# Reading a nanobody interface on a DUF4242 protein

An aspartate on a helix of the target holds its negative charge toward the arginines of a nanobody. Around it lie the rest of that helix and the edge of a neighbouring strand. The target is a bacterial DUF4242 domain-containing protein.

Target sequence: MAQDGLQTFVIERPIPGVGSFPLARKEGISRASNAAIAQMEGKVEWVHSYLTEVGTVCIYRATDEGQIADHAQLAGAPLGPITAVDRVLPD

Starting nanobody sequence: QVQLVESGGGLVQAGDSLRLACAASGIVSSIYAMGWFRQAPGKEREYIARIRLSDGSTYYADSVKGRYTISRDNAKNTAYLQMNSLKPEDTANYYCAARTLYRYGGTYYPSEYWGQGTQVTVSS

This is the structural model for those sequences.
Amino acid sequence: MAQDGLQTFVIERPIPGVGSFPLARKEGISRASNAAIAQMEGKVEWVHSYLTEVGTVCIYRATDEGQIADHAQLAGAPLGPITAVDRVLPD
Amino acid sequence: QVQLVESGGGLVQAGDSLRLACAASGIVSSIYAMGWFRQAPGKEREYIARIRLSDGSTYYADSVKGRYTISRDNAKNTAYLQMNSLKPEDTANYYCAARTLYRYGGTYYPSEYWGQGTQVTVSS
Repeated sequence: MAQDGLQTFVIERPIPGVGSFPLARKEGISRASNAAIAQMEGKVEWVHSYLTEVGTVCIYRATDEGQIADHAQLAGAPLGPITAVDRVLPD
Repeated sequence: QVQLVESGGGLVQAGDSLRLACAASGIVSSIYAMGWFRQAPGKEREYIARIRLSDGSTYYADSVKGRYTISRDNAKNTAYLQMNSLKPEDTANYYCAARTLYRYGGTYYPSEYWGQGTQVTVSS
């Protein structure tokens, strides 16, 4: 358990072509996600997302995997596998 | 793997109440949340209420907040939607949903299951 009670998760979201979306559409995705986070009382924190031609790979911190699933519903985002992060390889 | 059976729909008058039930069967241990959507003719599906099974926390859409209450009976794997002060605009097909997270190793795999729906019609 991290210092603030949040764990790190990797989330895969199938969104075909998202890496090639226009900037305005990418910004719309970010706004929807941030609006959902604001409703979640600090239980979910976005770290960053990687966009590919098949979807996103998102890094989030959350109190548990259920909060990740709730965030996806509130944001209208697709949800795929949620993987808890145990450790990060050192440099 | 999860089956959902809705009941309690019907025709009522404005101002009436109805109670919907959704019984879950199958591999119910993986369900982490149960909820309700509705869809009126010609409209998009609306997510209206959800209860998290672990702690009983709830969510309500603004359109129904204060009038609808979601609850569950853990022993029967059943979620309920109490609908009060019904209005004609609440007329819709109401669908129960169950959300599951299947854990394999360090990864949780989501799925969602839907019932066939139960019609609620509110006349003026």

Every structure and every effect on binding here is computed rather than measured, and may be mistaken. Numbering runs sequentially along each chain, without an antibody scheme, making that aspartate Asp70. Each trial makes one or more swaps in the best design so far, called the reference.

## The binding loops against helix and strand

The binder's Pro110, in CDR3, rests against the target's Leu79 and Gly80. What happens with isoleucine in place of Pro110? Predicted binding is reduced, and the reference stays. The variant cannot be placed reliably on the target, perhaps because proline's ring holds the loop in a shape that fits.

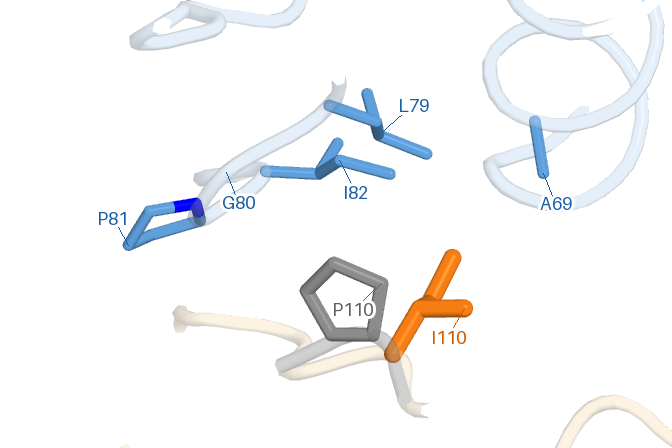
Isoleucine in place of Pro110 near target Leu79, Gly80 and Pro81, with the old side chain gray, the new one orange and target residues blue. Throughout, dashed lines are the polar contacts of just the one model drawn; a bond that most other predictions lack is treated as absent in the text.

What about phenylalanine in place of Tyr59, a CDR2 residue that only grazes the target's Leu74? The swap is predicted to be neutral and is not kept. Phe59 makes no lasting contact, and the missing hydroxyl seems to matter little here.

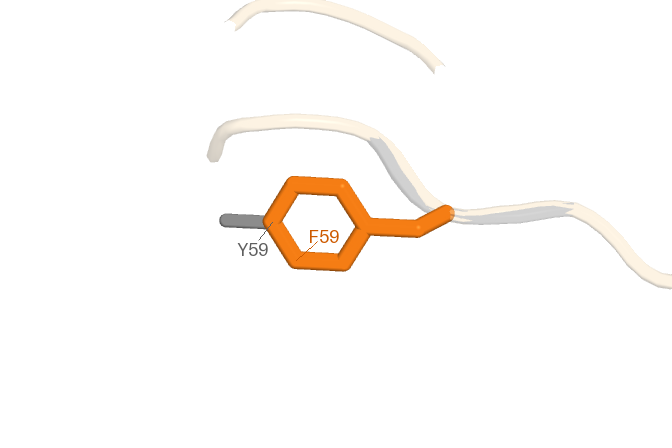
Phenylalanine in place of Tyr59, with the old binder laid onto the new pose.

In CDR1, Tyr32 lies against the target's Ala69. How does lysine in place of Tyr32 fare? It brings a predicted gain and joins the reference. Lys32 has no stable partner, but other binder residues adjust: Tyr47 meets target Leu74, Arg99 shifts its packing from target Gln73 to Ala69, and Glu112 hydrogen-bonds to Gln73. The benefit may come from this resettling, or from added positive charge near an acidic helix.

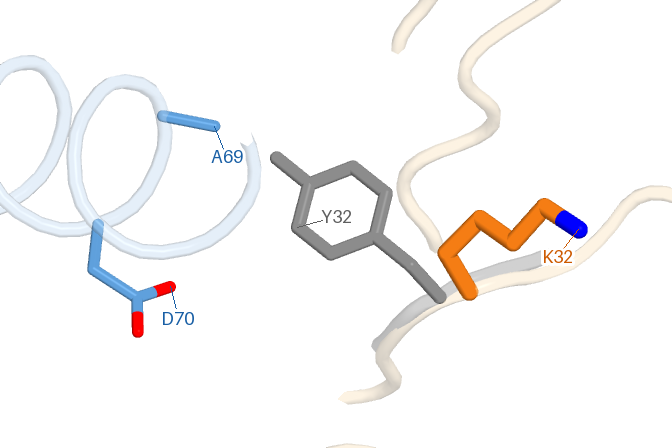
Lysine in place of Tyr32, with target Ala69 and Asp70.

Gly106 of CDR3 shares a backbone hydrogen bond with the target's Ala84. What does phenylalanine in place of Gly106 do? Predicted binding is improved, so Phe106 is carried forward. The backbone bond persists, while binder Arg52 loses a salt bridge to target Asp64 and binder Glu112 loses its bond to Gln73. These contacts do not explain the result, though a residue less flexible than glycine may steady the strand pairing.

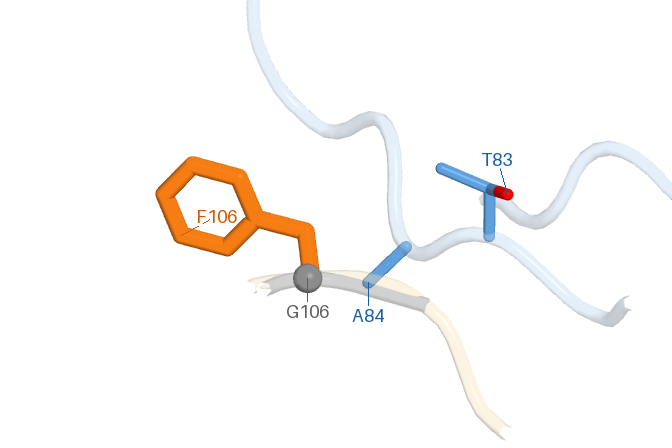
Phenylalanine in place of Gly106, with target Thr83 and Ala84.

## CDR3 beside the target's Gln73

The binder's Glu112 now just brushes the target's Gln73. What follows from aspartate in place of Glu112? This is predicted to be deleterious and is dropped. Asp112 has no settled contact, and binder Arg99 moves onto target Leu79, giving up Ala69 and a salt bridge to Asp70. The shorter acid may draw that arginine out of position.

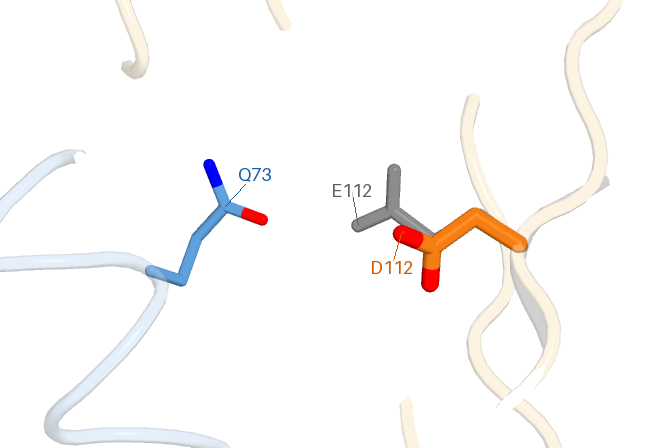
Aspartate in place of Glu112, with target Gln73.

And glutamine in place of Glu112, starting from the same light touch? The result is a predicted gain and a new reference. Gln112 hydrogen-bonds to the target's Gln73. Glutamine keeps glutamate's reach, sheds its charge and can both donate and accept hydrogen bonds, which probably suits an amide partner.

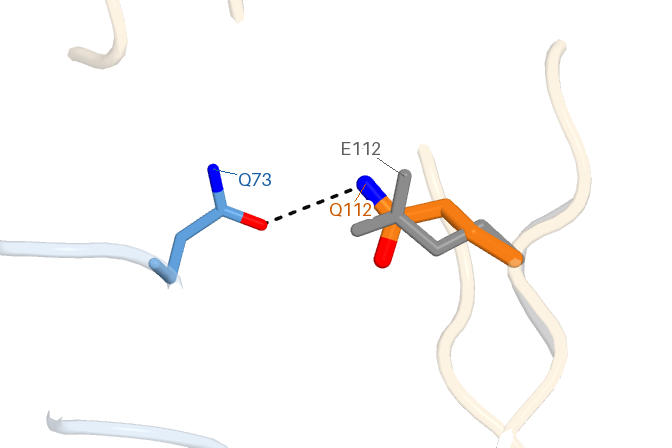
Glutamine in place of Glu112, with target Gln73.

## The ends of the helix and the strand edge

In this reference, binder Tyr59 leans on target Leu74, and Leu101 of CDR3 on target Glu65. What comes of histidine in place of Tyr59 together with proline in place of Leu101? Predicted binding is reduced, and neither is kept. His59 still meets Leu74, but Pro101 loses touch with the target. Among other shifts, binder Arg52 trades its salt bridge with Asp70 for one with target Asp64. The lost packing on Glu65 is a plausible cause, though the two swaps cannot be separated.

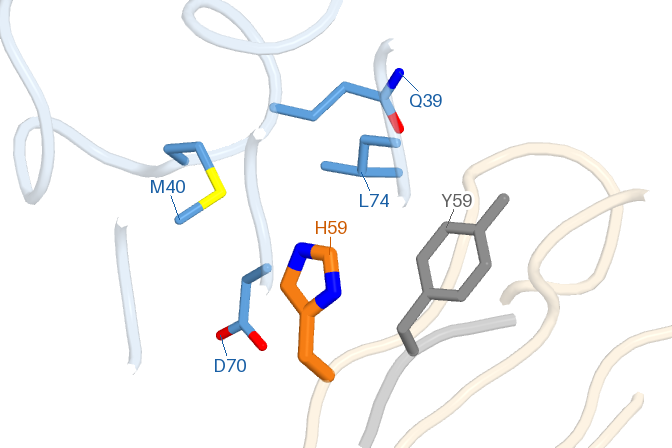
Histidine in place of Tyr59, with target Gln39, Met40, Asp70 and Leu74.

The binder's Phe106 and Tyr108 pair through their backbones with target Ala84 and Ile82, and Tyr108 also lies against and hydrogen-bonds to target Glu65. What about leucine in place of Phe106 with aspartate in place of Tyr108? The predicted loss is large, and the reference stands. No dependable bound arrangement emerges. An acid facing Glu65 could be repelled, but the leucine may contribute too.

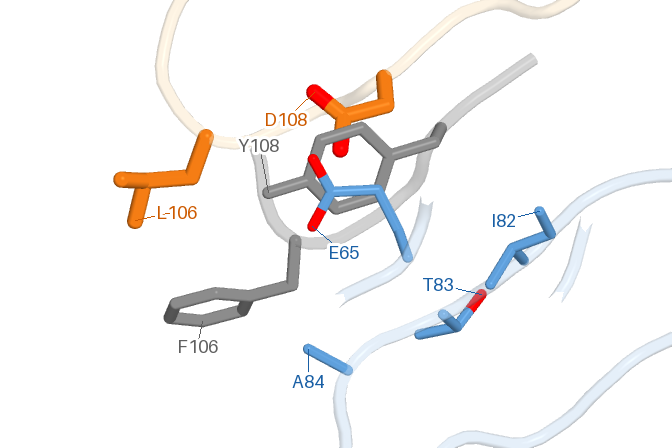
Aspartate in place of Tyr108 and leucine in place of Phe106, laid onto the earlier design's pose, with target Glu65, Ile82, Thr83 and Ala84.

Between those binder residues, Thr107 touches the target's Pro81 and hydrogen-bonds to its Thr83. How does aspartate in place of Thr107 do? It is predicted to be strongly deleterious and is set aside. The binder's position becomes uncertain. Threonine's branched side chain favors an extended backbone and offers a hydroxyl, and aspartate probably fills neither role.

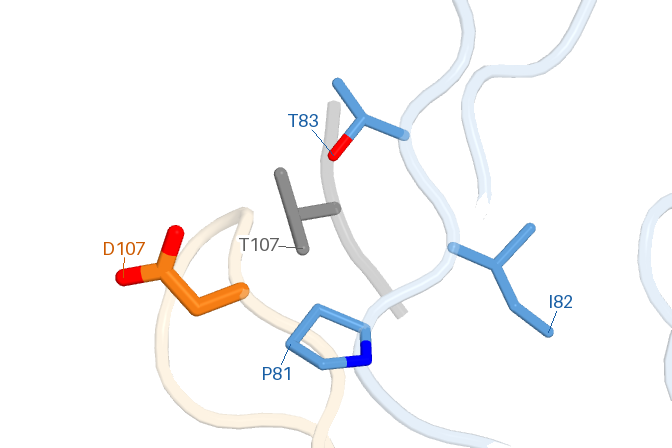
Aspartate in place of Thr107, laid onto the earlier design's pose, with target Pro81, Ile82 and Thr83.

## Around the target's Asp70

Arg99 of CDR3 sits against the target's Ala69 and forms a salt bridge with Asp70. What happens with tyrosine in place of Arg99? Predicted binding is greatly reduced, so the arginine stays. Yet Tyr99 looks well connected: it contacts target Ala69, Asp70 and Gln73, and hydrogen-bonds to Asp70 and the backbone of Gly66. Apparently these neutral contacts cannot replace a charge pair.

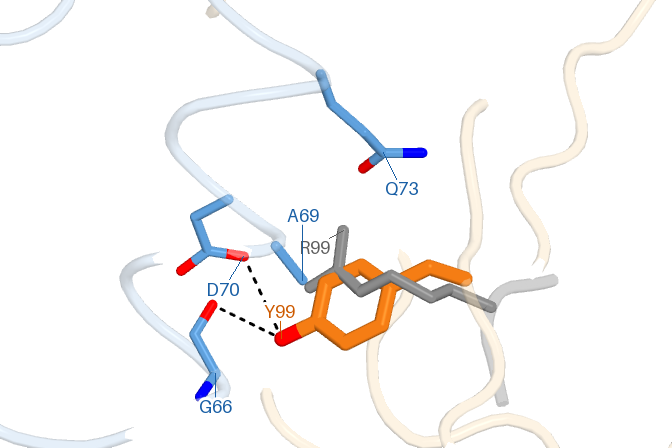
Tyrosine in place of Arg99, with target Gly66, Ala69, Asp70 and Gln73.

In CDR2, Arg50 also forms a salt bridge with Asp70, while Tyr59 rests on target Leu74. What do isoleucine in place of Arg50 and leucine in place of Tyr59 bring? They bring a large predicted loss and are discarded. Ile50 meets target Gln73, which binder Tyr47 lets go, and Leu59 lies against Asp70 and Leu74. Giving an acid a greasy neighbour while removing a countercharge is probably costly, although neither swap is tested alone.

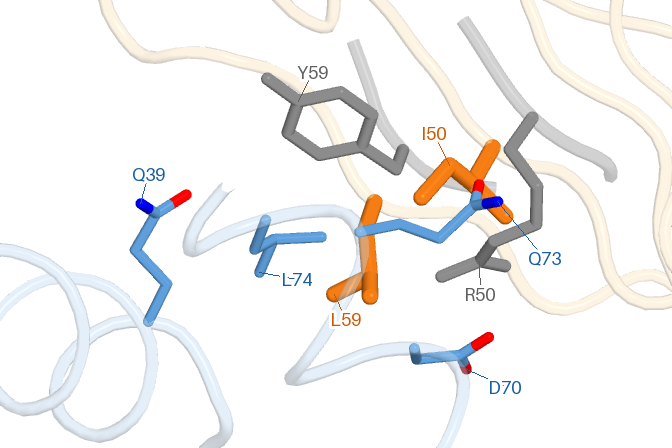
Leucine in place of Tyr59 and isoleucine in place of Arg50, with target Gln39, Asp70, Gln73 and Leu74.

## CDR3 across strand and helix

Recall that binder Tyr108 holds target Glu65 by packing and a hydrogen bond, and Ile82 through the backbone. What about leucine in place of Tyr108? Predicted binding falls sharply, and the reference remains. Leu108 keeps the packing and the backbone bond, but the hydrogen bond to Glu65 goes, as does binder Leu101's contact there. Hydrophobic bulk alone seems insufficient.

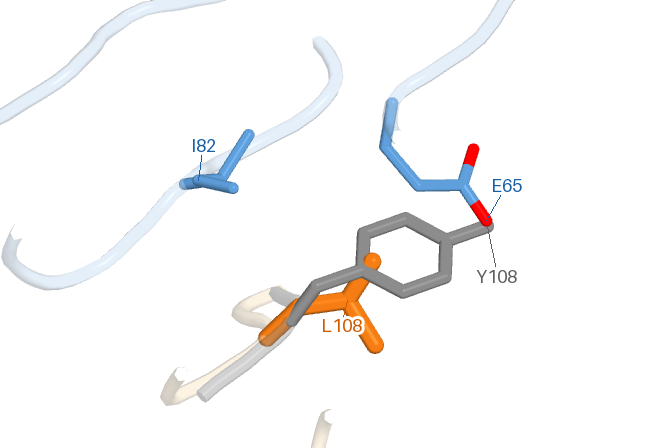
Leucine in place of Tyr108, with target Glu65 and Ile82.

Next door, binder Tyr109 lies on the target's Pro81. How does asparagine in place of Tyr109 fare? A large predicted loss rules it out. The model finds no convincing way to seat the variant. Aromatic rings stack well on proline, and a small polar amide likely offers too little surface.

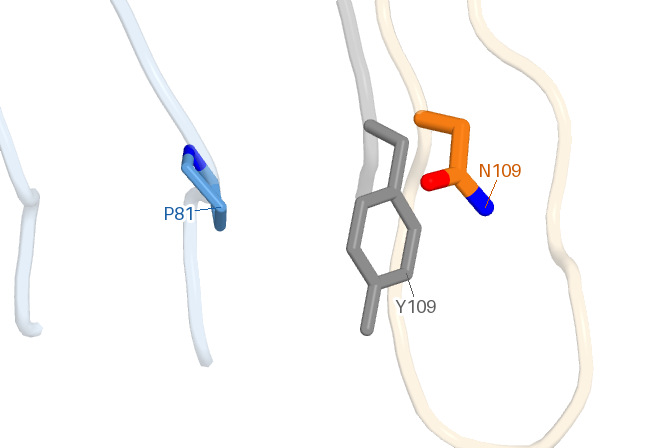
Asparagine in place of Tyr109, laid onto the earlier design's pose, with target Pro81.

Return to the binder's Arg99, with its hold on target Ala69 and Asp70. What does serine in place of Arg99 do? It is predicted to be strongly deleterious and is not adopted. No trustworthy complex results. Since a small and a large neutral residue both do badly here, arginine's charge and reach are probably what count.

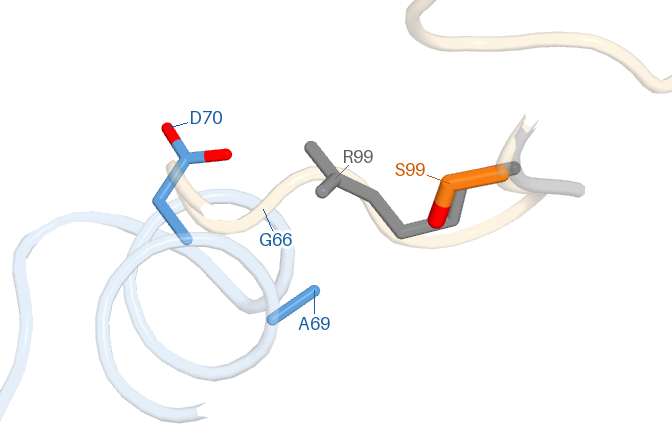
Serine in place of Arg99, laid onto the earlier design's pose, with target Gly66, Ala69 and Asp70.

What of alanine in place of Tyr108, the binder's partner for target Glu65 and Ile82? Predicted binding is reduced, though less than with leucine, and tyrosine stays. Ala108 still touches Glu65 and pairs with Ile82. Both replacements lack the ring and its hydrogen bond to Glu65, which may explain their shared direction. Leucine's shape may additionally disturb binder Leu101, whose contact survives with alanine.

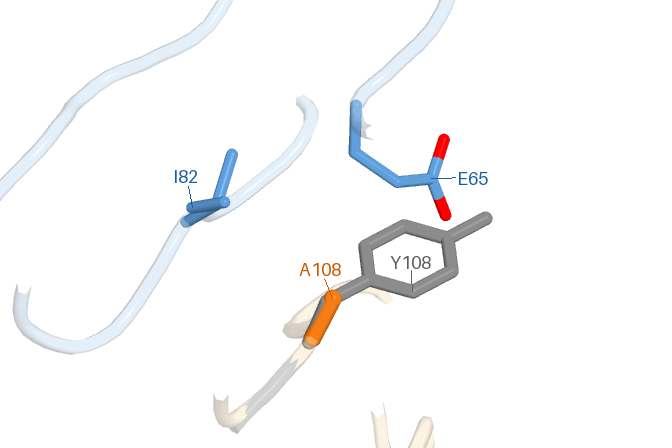
Alanine in place of Tyr108, with target Glu65 and Ile82.

## Near the start of the target helix

Neither Lys32 in CDR1 nor Ser54 in CDR2 has a steady partner on the target. What happens with histidine in place of Lys32 and aspartate in place of Ser54? The pair is predicted to be beneficial, and both enter the reference. His32 settles against target Gly66, while binder Arg52 gains contact with Gly66 and a salt bridge to target Asp64. Asp54 also lies near Asp64, a normally unfavorable meeting of like charges. The closer fit may outweigh that repulsion, but neither swap can claim the credit alone.

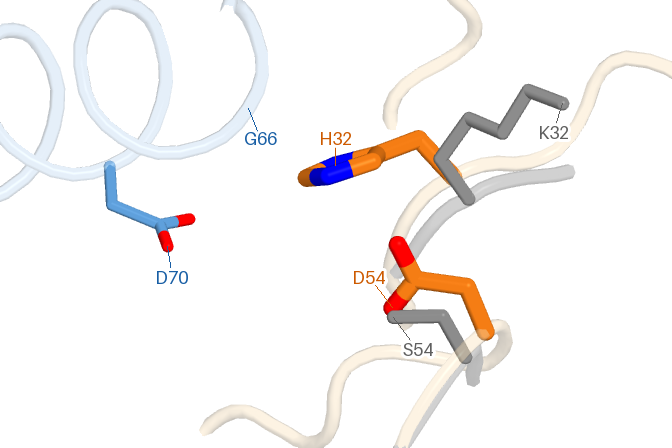
Histidine in place of Lys32 and aspartate in place of Ser54, with target Gly66 and Asp70.

The binder's Leu101 rests on target Glu65, and its Tyr109 on target Pro81. What follows from arginine in place of Leu101 with glycine in place of Tyr109? Predicted binding is greatly reduced, leaving the reference as it is. The placement is too uncertain to read contacts from. Losing the ring at 109 would fit the asparagine result, but the arginine's share is unknown.

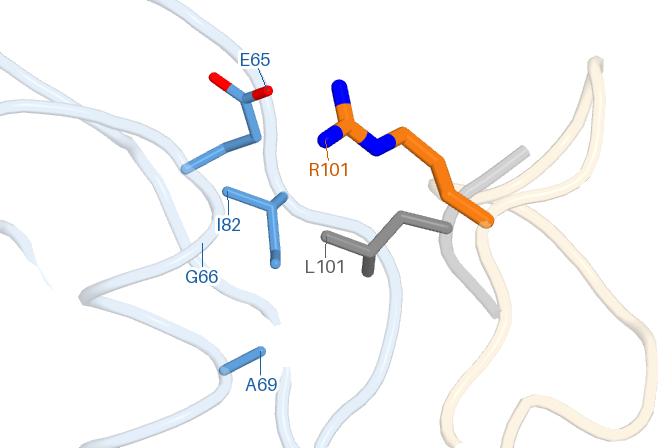
Arginine in place of Leu101, laid onto the earlier design's pose, with target Glu65, Gly66, Ala69 and Ile82.

## The whole interface

The best design carries histidine in place of Tyr32, aspartate in place of Ser54, phenylalanine in place of Gly106 and glutamine in place of Glu112. Its predicted binding is greatly improved over the start, and its interface is modelled with confidence.

Final nanobody sequence: QVQLVESGGGLVQAGDSLRLACAASGIVSSIHAMGWFRQAPGKEREYIARIRLDDGSTYYADSVKGRYTISRDNAKNTAYLQMNSLKPEDTANYYCAARTLYRYGFTYYPSQYWGQGTQVTVSS

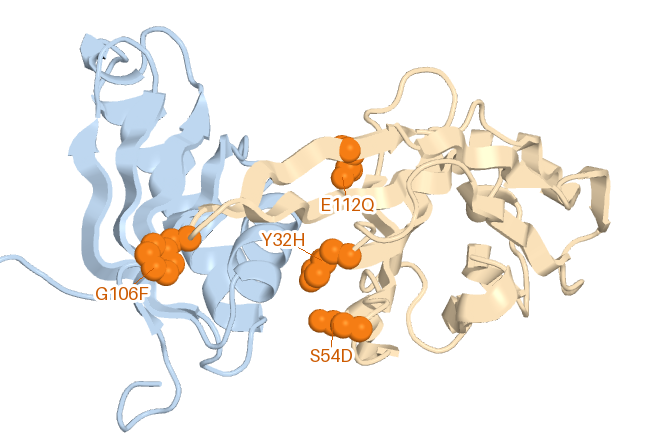
The whole final complex, with the target pale blue, the binder pale orange and the side chains that differ from the start as orange spheres.

So what does this target want? Along its acidic helix, the predictions favor binder arginines at 50, 52 and 99 around Asp70, with the most direct evidence for Arg99. They favor a long neutral amide at binder position 112 facing target Gln73, while the binder's Phe37, Tyr47 and Tyr59 cover Gln73 and Leu74. His32 and Asp54 are supported only as a pair.

Along the strand, the predictions favor a CDR3 that pairs its backbone with target Ile82 and Ala84. That loop does best with phenylalanine rather than glycine at 106, threonine at 107, tyrosine at 108 joining Leu101 against target Glu65, tyrosine at 109 on target Pro81, and proline at 110. They argue against putting acids into this stretch, exchanging its tyrosines for non-aromatic side chains, or trading the charged partners of Asp70 for neutral ones, however well those appear to pack.